# Fitting a nanobody to a DUF5679 protein

The starting design is a 121-residue nanobody that sits mainly on the strands of its target, a DUF5679 domain-containing protein from unclassified Planctomycetota. All structures and binding effects here are computed, not measured.

Target sequence: MATIPFPQFTPSARNRWEKVPDWAREKILETVWCGNCLAGTPMQLRVGRMENKCLILEGTCETCGNDVVRLIEPEE

Starting nanobody: QVQLQESGGGLEQPGGSLRLSCATSGVSYRPDVTGWYRQAPGKQRELVATFYRGGSAKYADFVEGRFTISRDNAKNTVYLQMNGLRPEDTAVYYCHAAVEDRGTFAFSPYWGQGTQVTVSS

Co-folded model of the target and the binder:
């Protein structure tokens, strides 16, 4: 299988994600809830998209491989 | 303080149906993840279904299309519709929510007390 560029962000999602400070981005990706592991776990980020003004991060749990999703609310 | 309360468990015959409900209260904002887990005697607690905010529902392989998770946002209630029940589905079913702490970005998990589902052989 060919290498897939990773992660894939829509332009608006990239802009929103890049407004998040580096330290927060690191925390966000390290603490995604994995329902299979029942714990915060690092995620391998695959997709960033916007939905209802929220940033949606989709990817897989680095521990078990299950799909995980993280929603980040609009800036306030 | 977050409180989860399950209801709808009980005794059924193989092939029967049950609808589990999980009402949430005490949260100042919507849970980021909700789901259902089960634990049978002598087994580890296992994932049944998960509902991520912004995502779609995910199911364990053993569900085999028999269960459906859904959410009523107006009532802050999550449901598990269980069809085609089998004796191996006998377990205590737990409602779960995970809530992000905005200050730390870490998730705090919350559990209900569980509701017994028994499928007679």

Numbering runs sequentially along each chain, not by an antibody scheme. In CDR2, Y52 hydrogen-bonds to the target's backbone at W33 and G35, and R53 forms a salt bridge with target E73. In CDR3, E100 pairs with target R70, F105 rests against the target's helical residues W23, A24, K27 and I28, and F107 lies across target T31, V32, W33 and R70. Framework residues Y37 and W111 meet target L38.

Each step mutates the parent, meaning the best design so far, and is compared with it.

## CDR2 and the target's strands

Q: Could you check whether R53H with T104D gives the target a stronger partner than the parent?

A: No, the prediction is a weaker one. R53 had leaned on target L71 and paired with E73, a salt bridge that a shorter, mostly neutral histidine is unlikely to keep. T104 had no stable contact. The variant cannot be placed reliably, so the cause is uncertain.

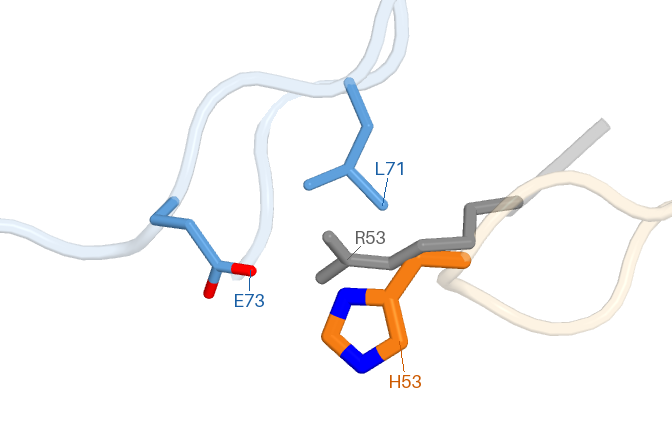
R53H near target L71 and E73, with the old side chain gray, the new one orange and target residues blue. The close-ups each come from a single predicted structure, whose polar contacts are dashed; only those that persist from model to model count as bonds in the text.

Q: Suppose Y52F and R53K are introduced into the binder. What happens to its binding?

A: It is predicted to weaken, and no dependable pose emerges. Phenylalanine lacks the hydroxyl that Y52 presumably offers the target's backbone, while lysine keeps arginine's charge but not its reach. Either change could be responsible.

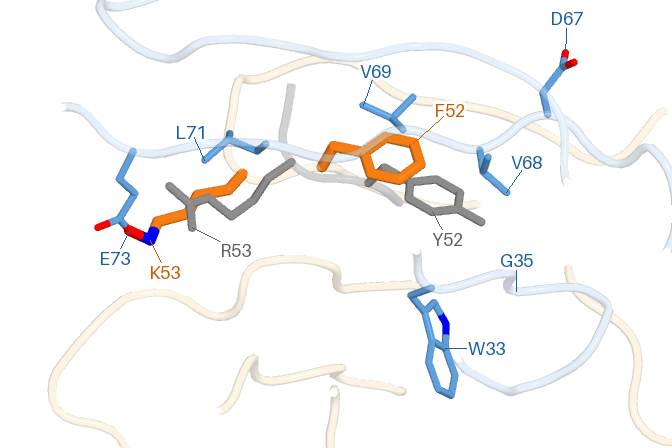
Y52F and R53K near target W33, G35, V69 and E73.

Q: What happens to binding of the target when the binder carries G55W, A57G and A106E?

A: Predicted binding deteriorates. G55 had only grazed target V69, and neither alanine had a lasting contact. With the variant's placement uncertain, the contacts do not explain the loss.

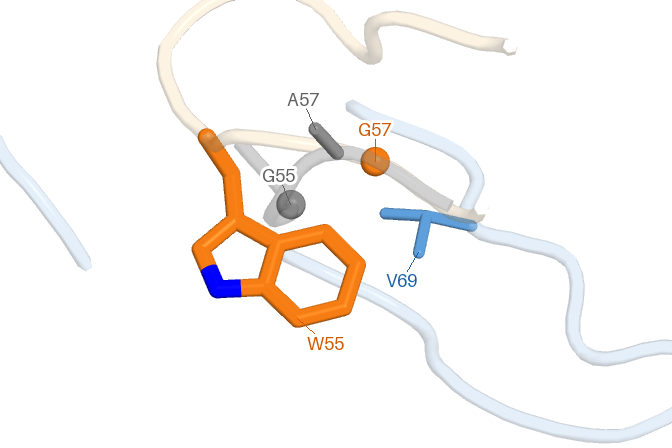
G55W and A57G, overlaid on the parent's pose, with target V69.

Q: What do G55W, S56W and E100Q do to the strength of the complex?

A: They strengthen it in the model, and this variant becomes the parent. As the pose shifts, two nearly idle positions join the interface: W55 lies against target E51, N52, C54 and L71, while W56 covers target V69 and L71 and hydrogen-bonds to E51. Q100 trades the salt bridge with target R70 for hydrogen bonds to target T31. Burying two large rings plausibly helps, but no mutation is isolated, and G55W was also in the previous, weaker variant.

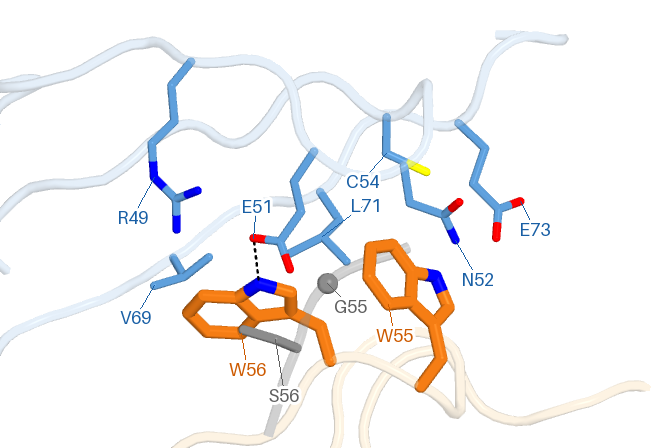
G55W and S56W near target E51, N52, C54, V69 and L71, with the old binder overlaid on the new pose.

Q: Does R53H with P109F give the target a stronger partner than the parent?

A: No, a weaker one is expected. H53 stays on target L71 and hydrogen-bonds to its backbone, but gives up the salt bridge to E73. F109 presses on target W33, which proline only brushed. That gain apparently fails to cover the losses, which include the hydrogen bond from W56 to target E51.

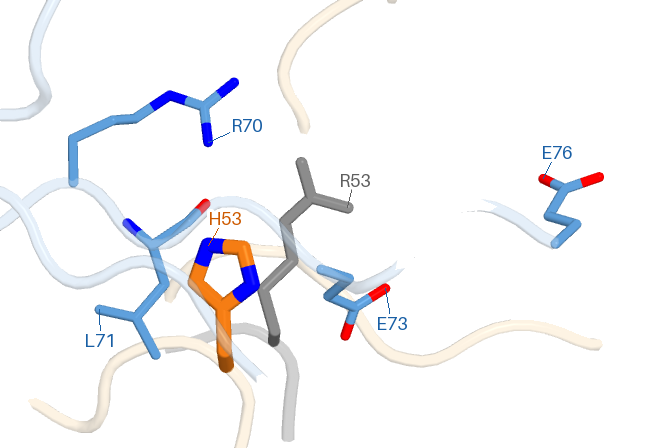
R53H near target R70, L71 and E73.

## CDR3, the target's helix and its W33

Q: Suppose the binder receives D32I, T104D and F105Y. How does its binding respond?

A: It is predicted to weaken greatly. Of the three original residues, only F105 had steady contacts, with target K27 and T31. The variant has no trustworthy pose, so the damage cannot be traced to one mutation.

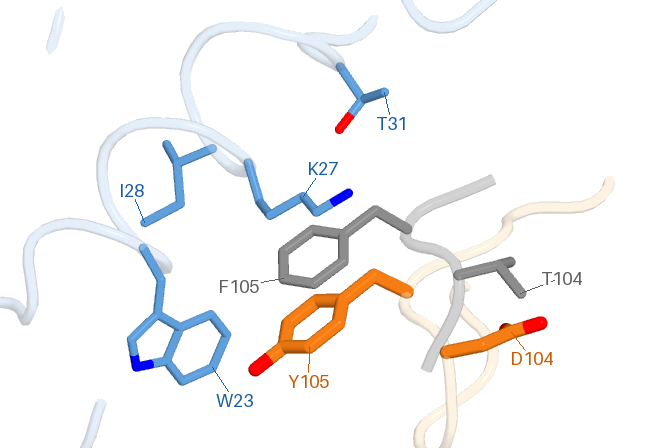
F105Y and T104D, overlaid on the parent's pose, near target W23, K27, I28 and T31.

Q: What happens to binding when the binder carries F105Y and P109F?

A: Computed binding deteriorates. Y105 reaches target W23, A24 and I28 in place of K27 and T31, and F109 spreads over target T31, W33 and G40. Elsewhere, binder V33 leaves target W33, and Y37 switches its hydrogen bond from target G35 to W33. These exchanges give no clear reason for the decline.

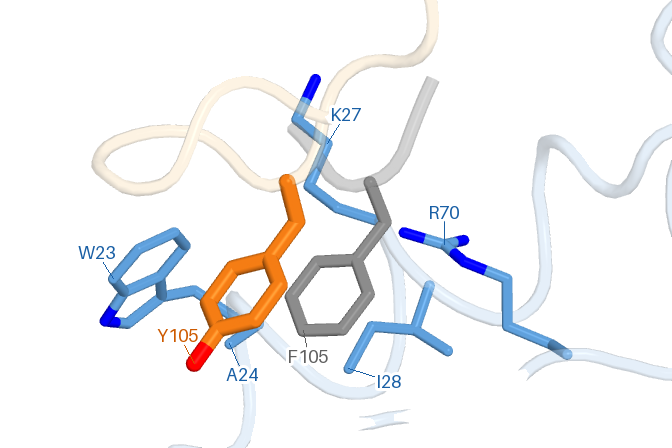
F105Y near target W23, A24, I28 and R70, with the old binder overlaid on the new pose.

Q: What do A106E and F107L do to the strength of the complex?

A: They weaken the modelled complex. E106 reaches target K27, which alanine did not, but forms no salt bridge. L107 touches target V32 and W33, where F107 had covered W33 and G40. Removing a ring from that surface without replacing it may be the cost.

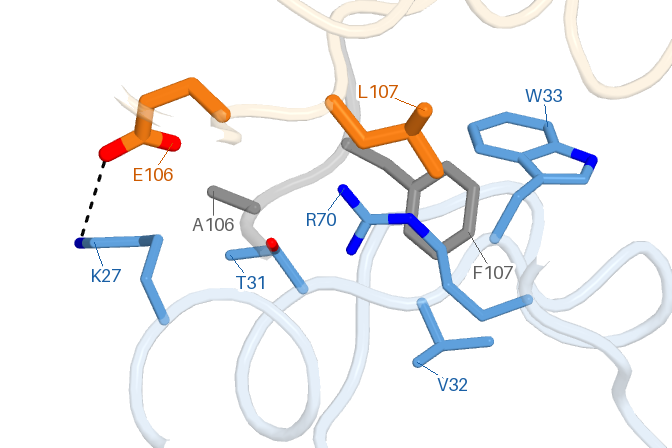
F107L and A106E near target K27, V32 and W33, with the old binder overlaid on the new pose.

Q: Could you check whether A98Y with P109F makes a stronger partner for the target?

A: No, it is predicted to make a much weaker one. A98 had sat against target W33, with P109 just in reach of it. Two added rings may crowd that tryptophan, though there is no reliable pose to confirm this.

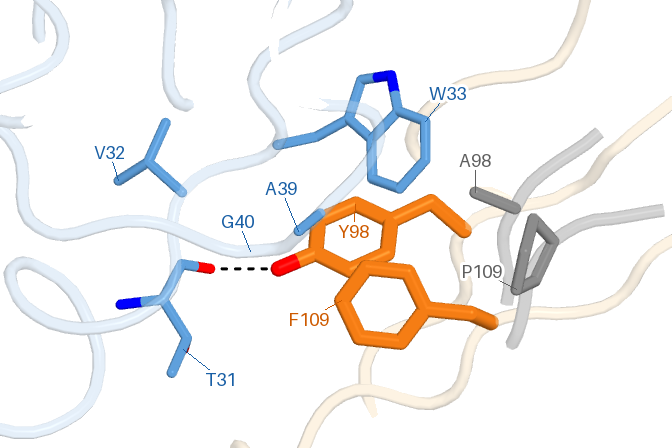
A98Y and P109F near target T31, W33 and G40.

Q: Suppose F107L and P109F are introduced together. What happens to binding?

A: It is expected to improve, and both mutations pass into the parent. F109, replacing a barely engaged proline, takes over target W33 and G40 from F107 and also meets T31. L107 settles against target T31, V32 and R70. Each mutation lost in other combinations on the same parent, which suggests that they cooperate: leucine may make room for the new ring, which in turn replaces the lost aromatic contact.

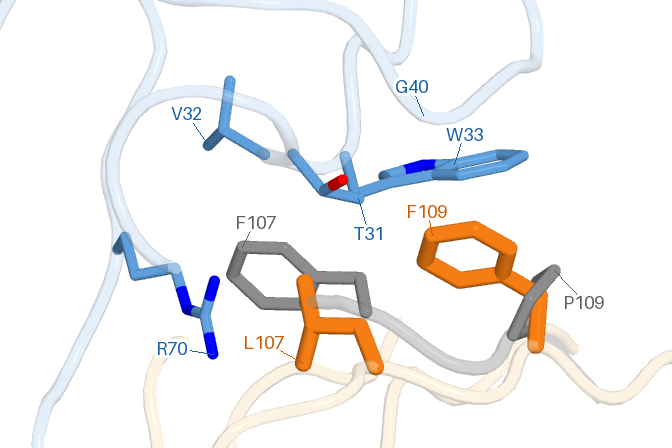
F107L and P109F near target T31, V32, W33, G40 and R70, with the old binder overlaid on the new pose.

## Around the target's E73

Q: What happens to binding of the target when the binder carries D32I and R53H?

A: Predicted binding improves, making this the new parent. Since the previous step, D32 has sat near target E73, acid beside acid, and R53 has touched only target L71. Isoleucine replaces the likely repulsion with packing, while H53 nestles against target C54, L71 and E73 and hydrogen-bonds to E73. Unlike in its earlier appearances, R53H has no salt bridge to forfeit, which may explain why it is tolerated here.

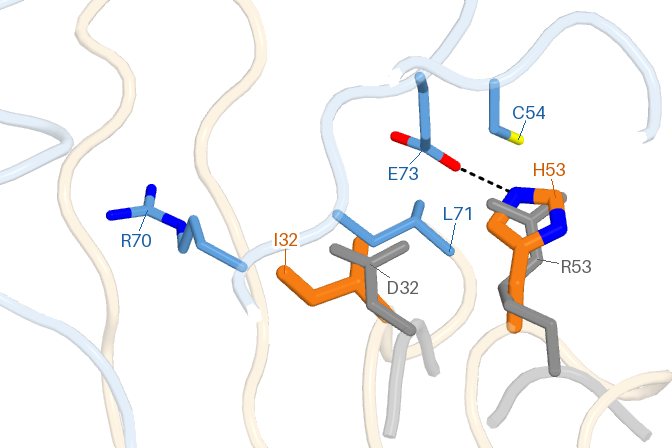
R53H and D32I near target C54, R70, L71 and E73.

## Along CDR3 and the edge of CDR2

Q: What do A98Y and G103W do to the strength of the complex?

A: They weaken it, by prediction. Y98 reaches target W33, which A98 no longer steadily touches, but F109 loses target T31 and binder R102 loses a salt bridge to target E73. Despite its size, W103 only skims target W23, as glycine did. The new bulk seems to disturb more than it adds.

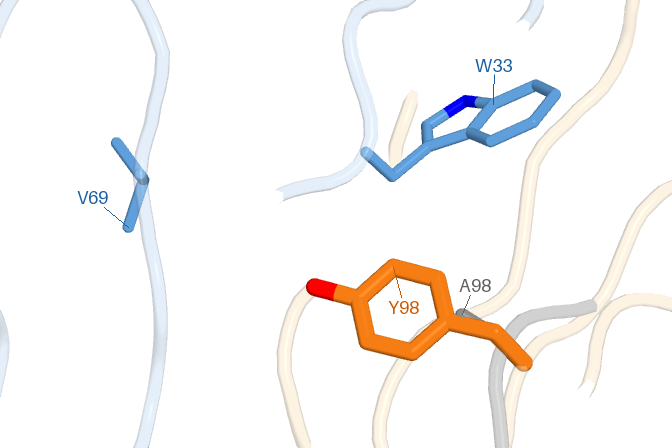
A98Y near target W33 and V69.

Q: Do A57G, A98Y and F105Y give the target a stronger partner than the parent?

A: No, the computed result is a weaker one. Position 57 stays out of contact, and Y105 keeps phenylalanine's contacts with target A24, I28, R70 and I72 while adding V20. Y98 again meets target W33 as F109 loses T31, hinting at crowding, and W56 slips off target I56.

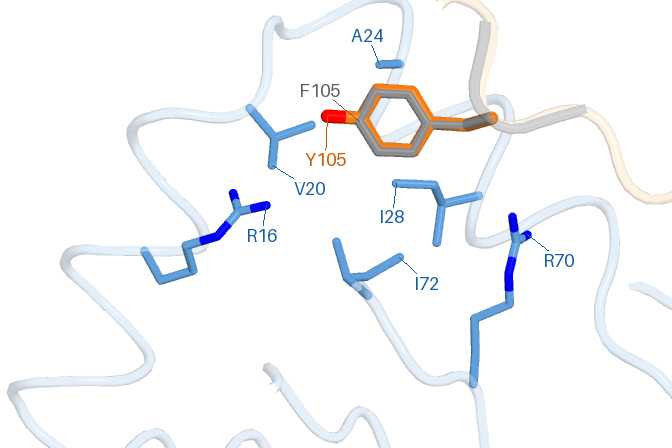
F105Y near target V20, A24, I28 and I72.

Q: Suppose T104V, L107N and F109Y are introduced. What becomes of binding?

A: It is predicted to weaken sharply. N107 hydrogen-bonds to target R70 but abandons leucine's contacts with T31 and V32. Y109 keeps target W33 and G40 and now hydrogen-bonds to the T31 backbone, while V104 stays as peripheral as threonine. H53 also loses its hold on target C54 and L71 and its hydrogen bond to E73. The new polar bonds appear to be poor compensation for the lost packing.

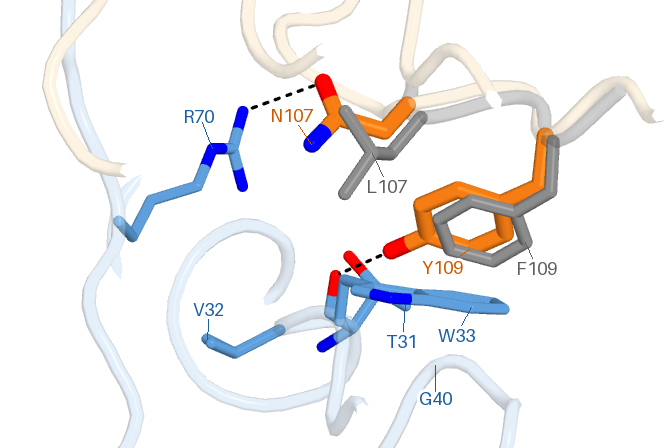
F109Y and L107N near target T31, V32, W33, G40 and R70.

Q: What happens to binding when the binder carries A98Y and T104D?

A: Modelled binding deteriorates. D104 rests on target W23 and forms a salt bridge with K27, both of which threonine hardly reached. Yet Y98 again lands on target W33, while F109 loses target T31 and R102 loses target E73. The repeated pattern casts suspicion on A98Y.

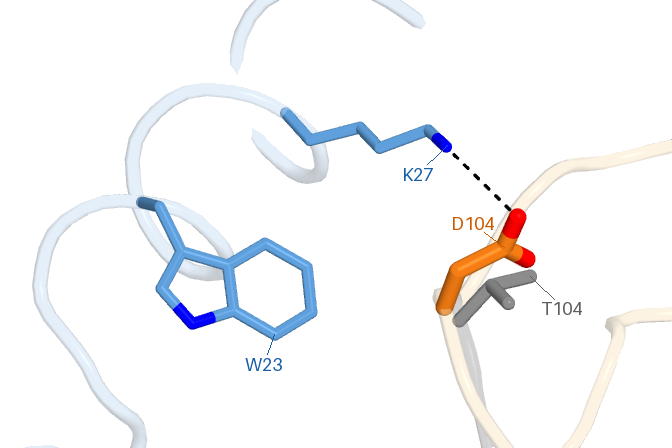
T104D near target W23 and K27.

Q: What do G54K and F105Y do to the strength of the complex?

A: Nothing notable is predicted, so the parent stays. K54, like glycine, finds no steady partner, and Y105 reproduces the contacts of F105, so its hydroxyl seems to add little. W55 gains contacts with target E51, C54 and L71 without evident benefit.

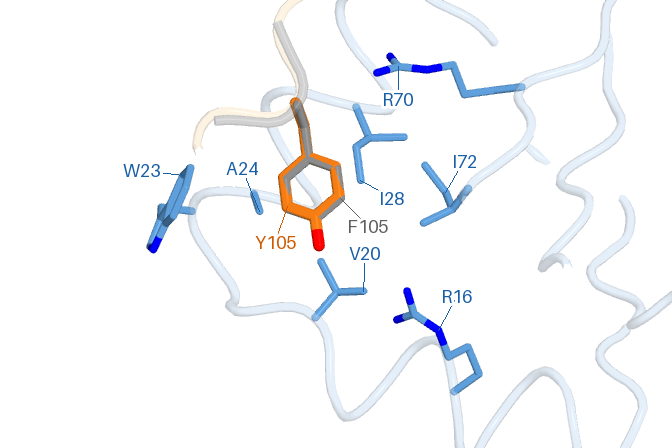
F105Y near target A24, I28, R70 and I72.

## The interface as a whole

The best design carries D32I, R53H, G55W, S56W, E100Q, F107L and P109F. It is predicted to bind far better than the starting nanobody, with a confidently modelled interface.

Its sequence: QVQLQESGGGLEQPGGSLRLSCATSGVSYRPIVTGWYRQAPGKQRELVATFYHGWWAKYADFVEGRFTISRDNAKNTVYLQMNGLRPEDTAVYYCHAAVQDRGTFALSFYWGQGTQVTVSS

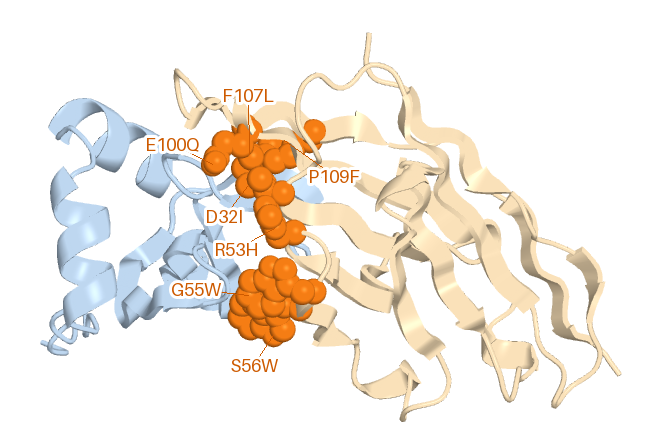
The whole final complex, with the target pale blue, the binder pale orange and the side chains that differ from the start as orange spheres.

The predictions favor a binder that surrounds the target's W33 without crowding it, using the rings of Y37, H96, F109 and W111, with a smaller hydrophobic residue, L107, on target T31, V32 and R70. An aromatic ring at binder position 105 suits the nonpolar patch of target A24, I28 and I72, and neutral Q100 ends up hydrogen-bonded to target R70.

In CDR2 they favor large rings, with Y52, W55 and W56 together covering target E51, N52, I56 and V69. Around target E73, they favor nonpolar I32, hydrogen-bonding H53 and positively charged R102.

They disfavor an acid near target E73, tyrosine at binder position 98, and polar replacements for the L107 and F109 pair. Every variant with an acid at binder position 104 or 106 also fares worse. Because the mutations always come in groups, these preferences are best read as combinations that fit together.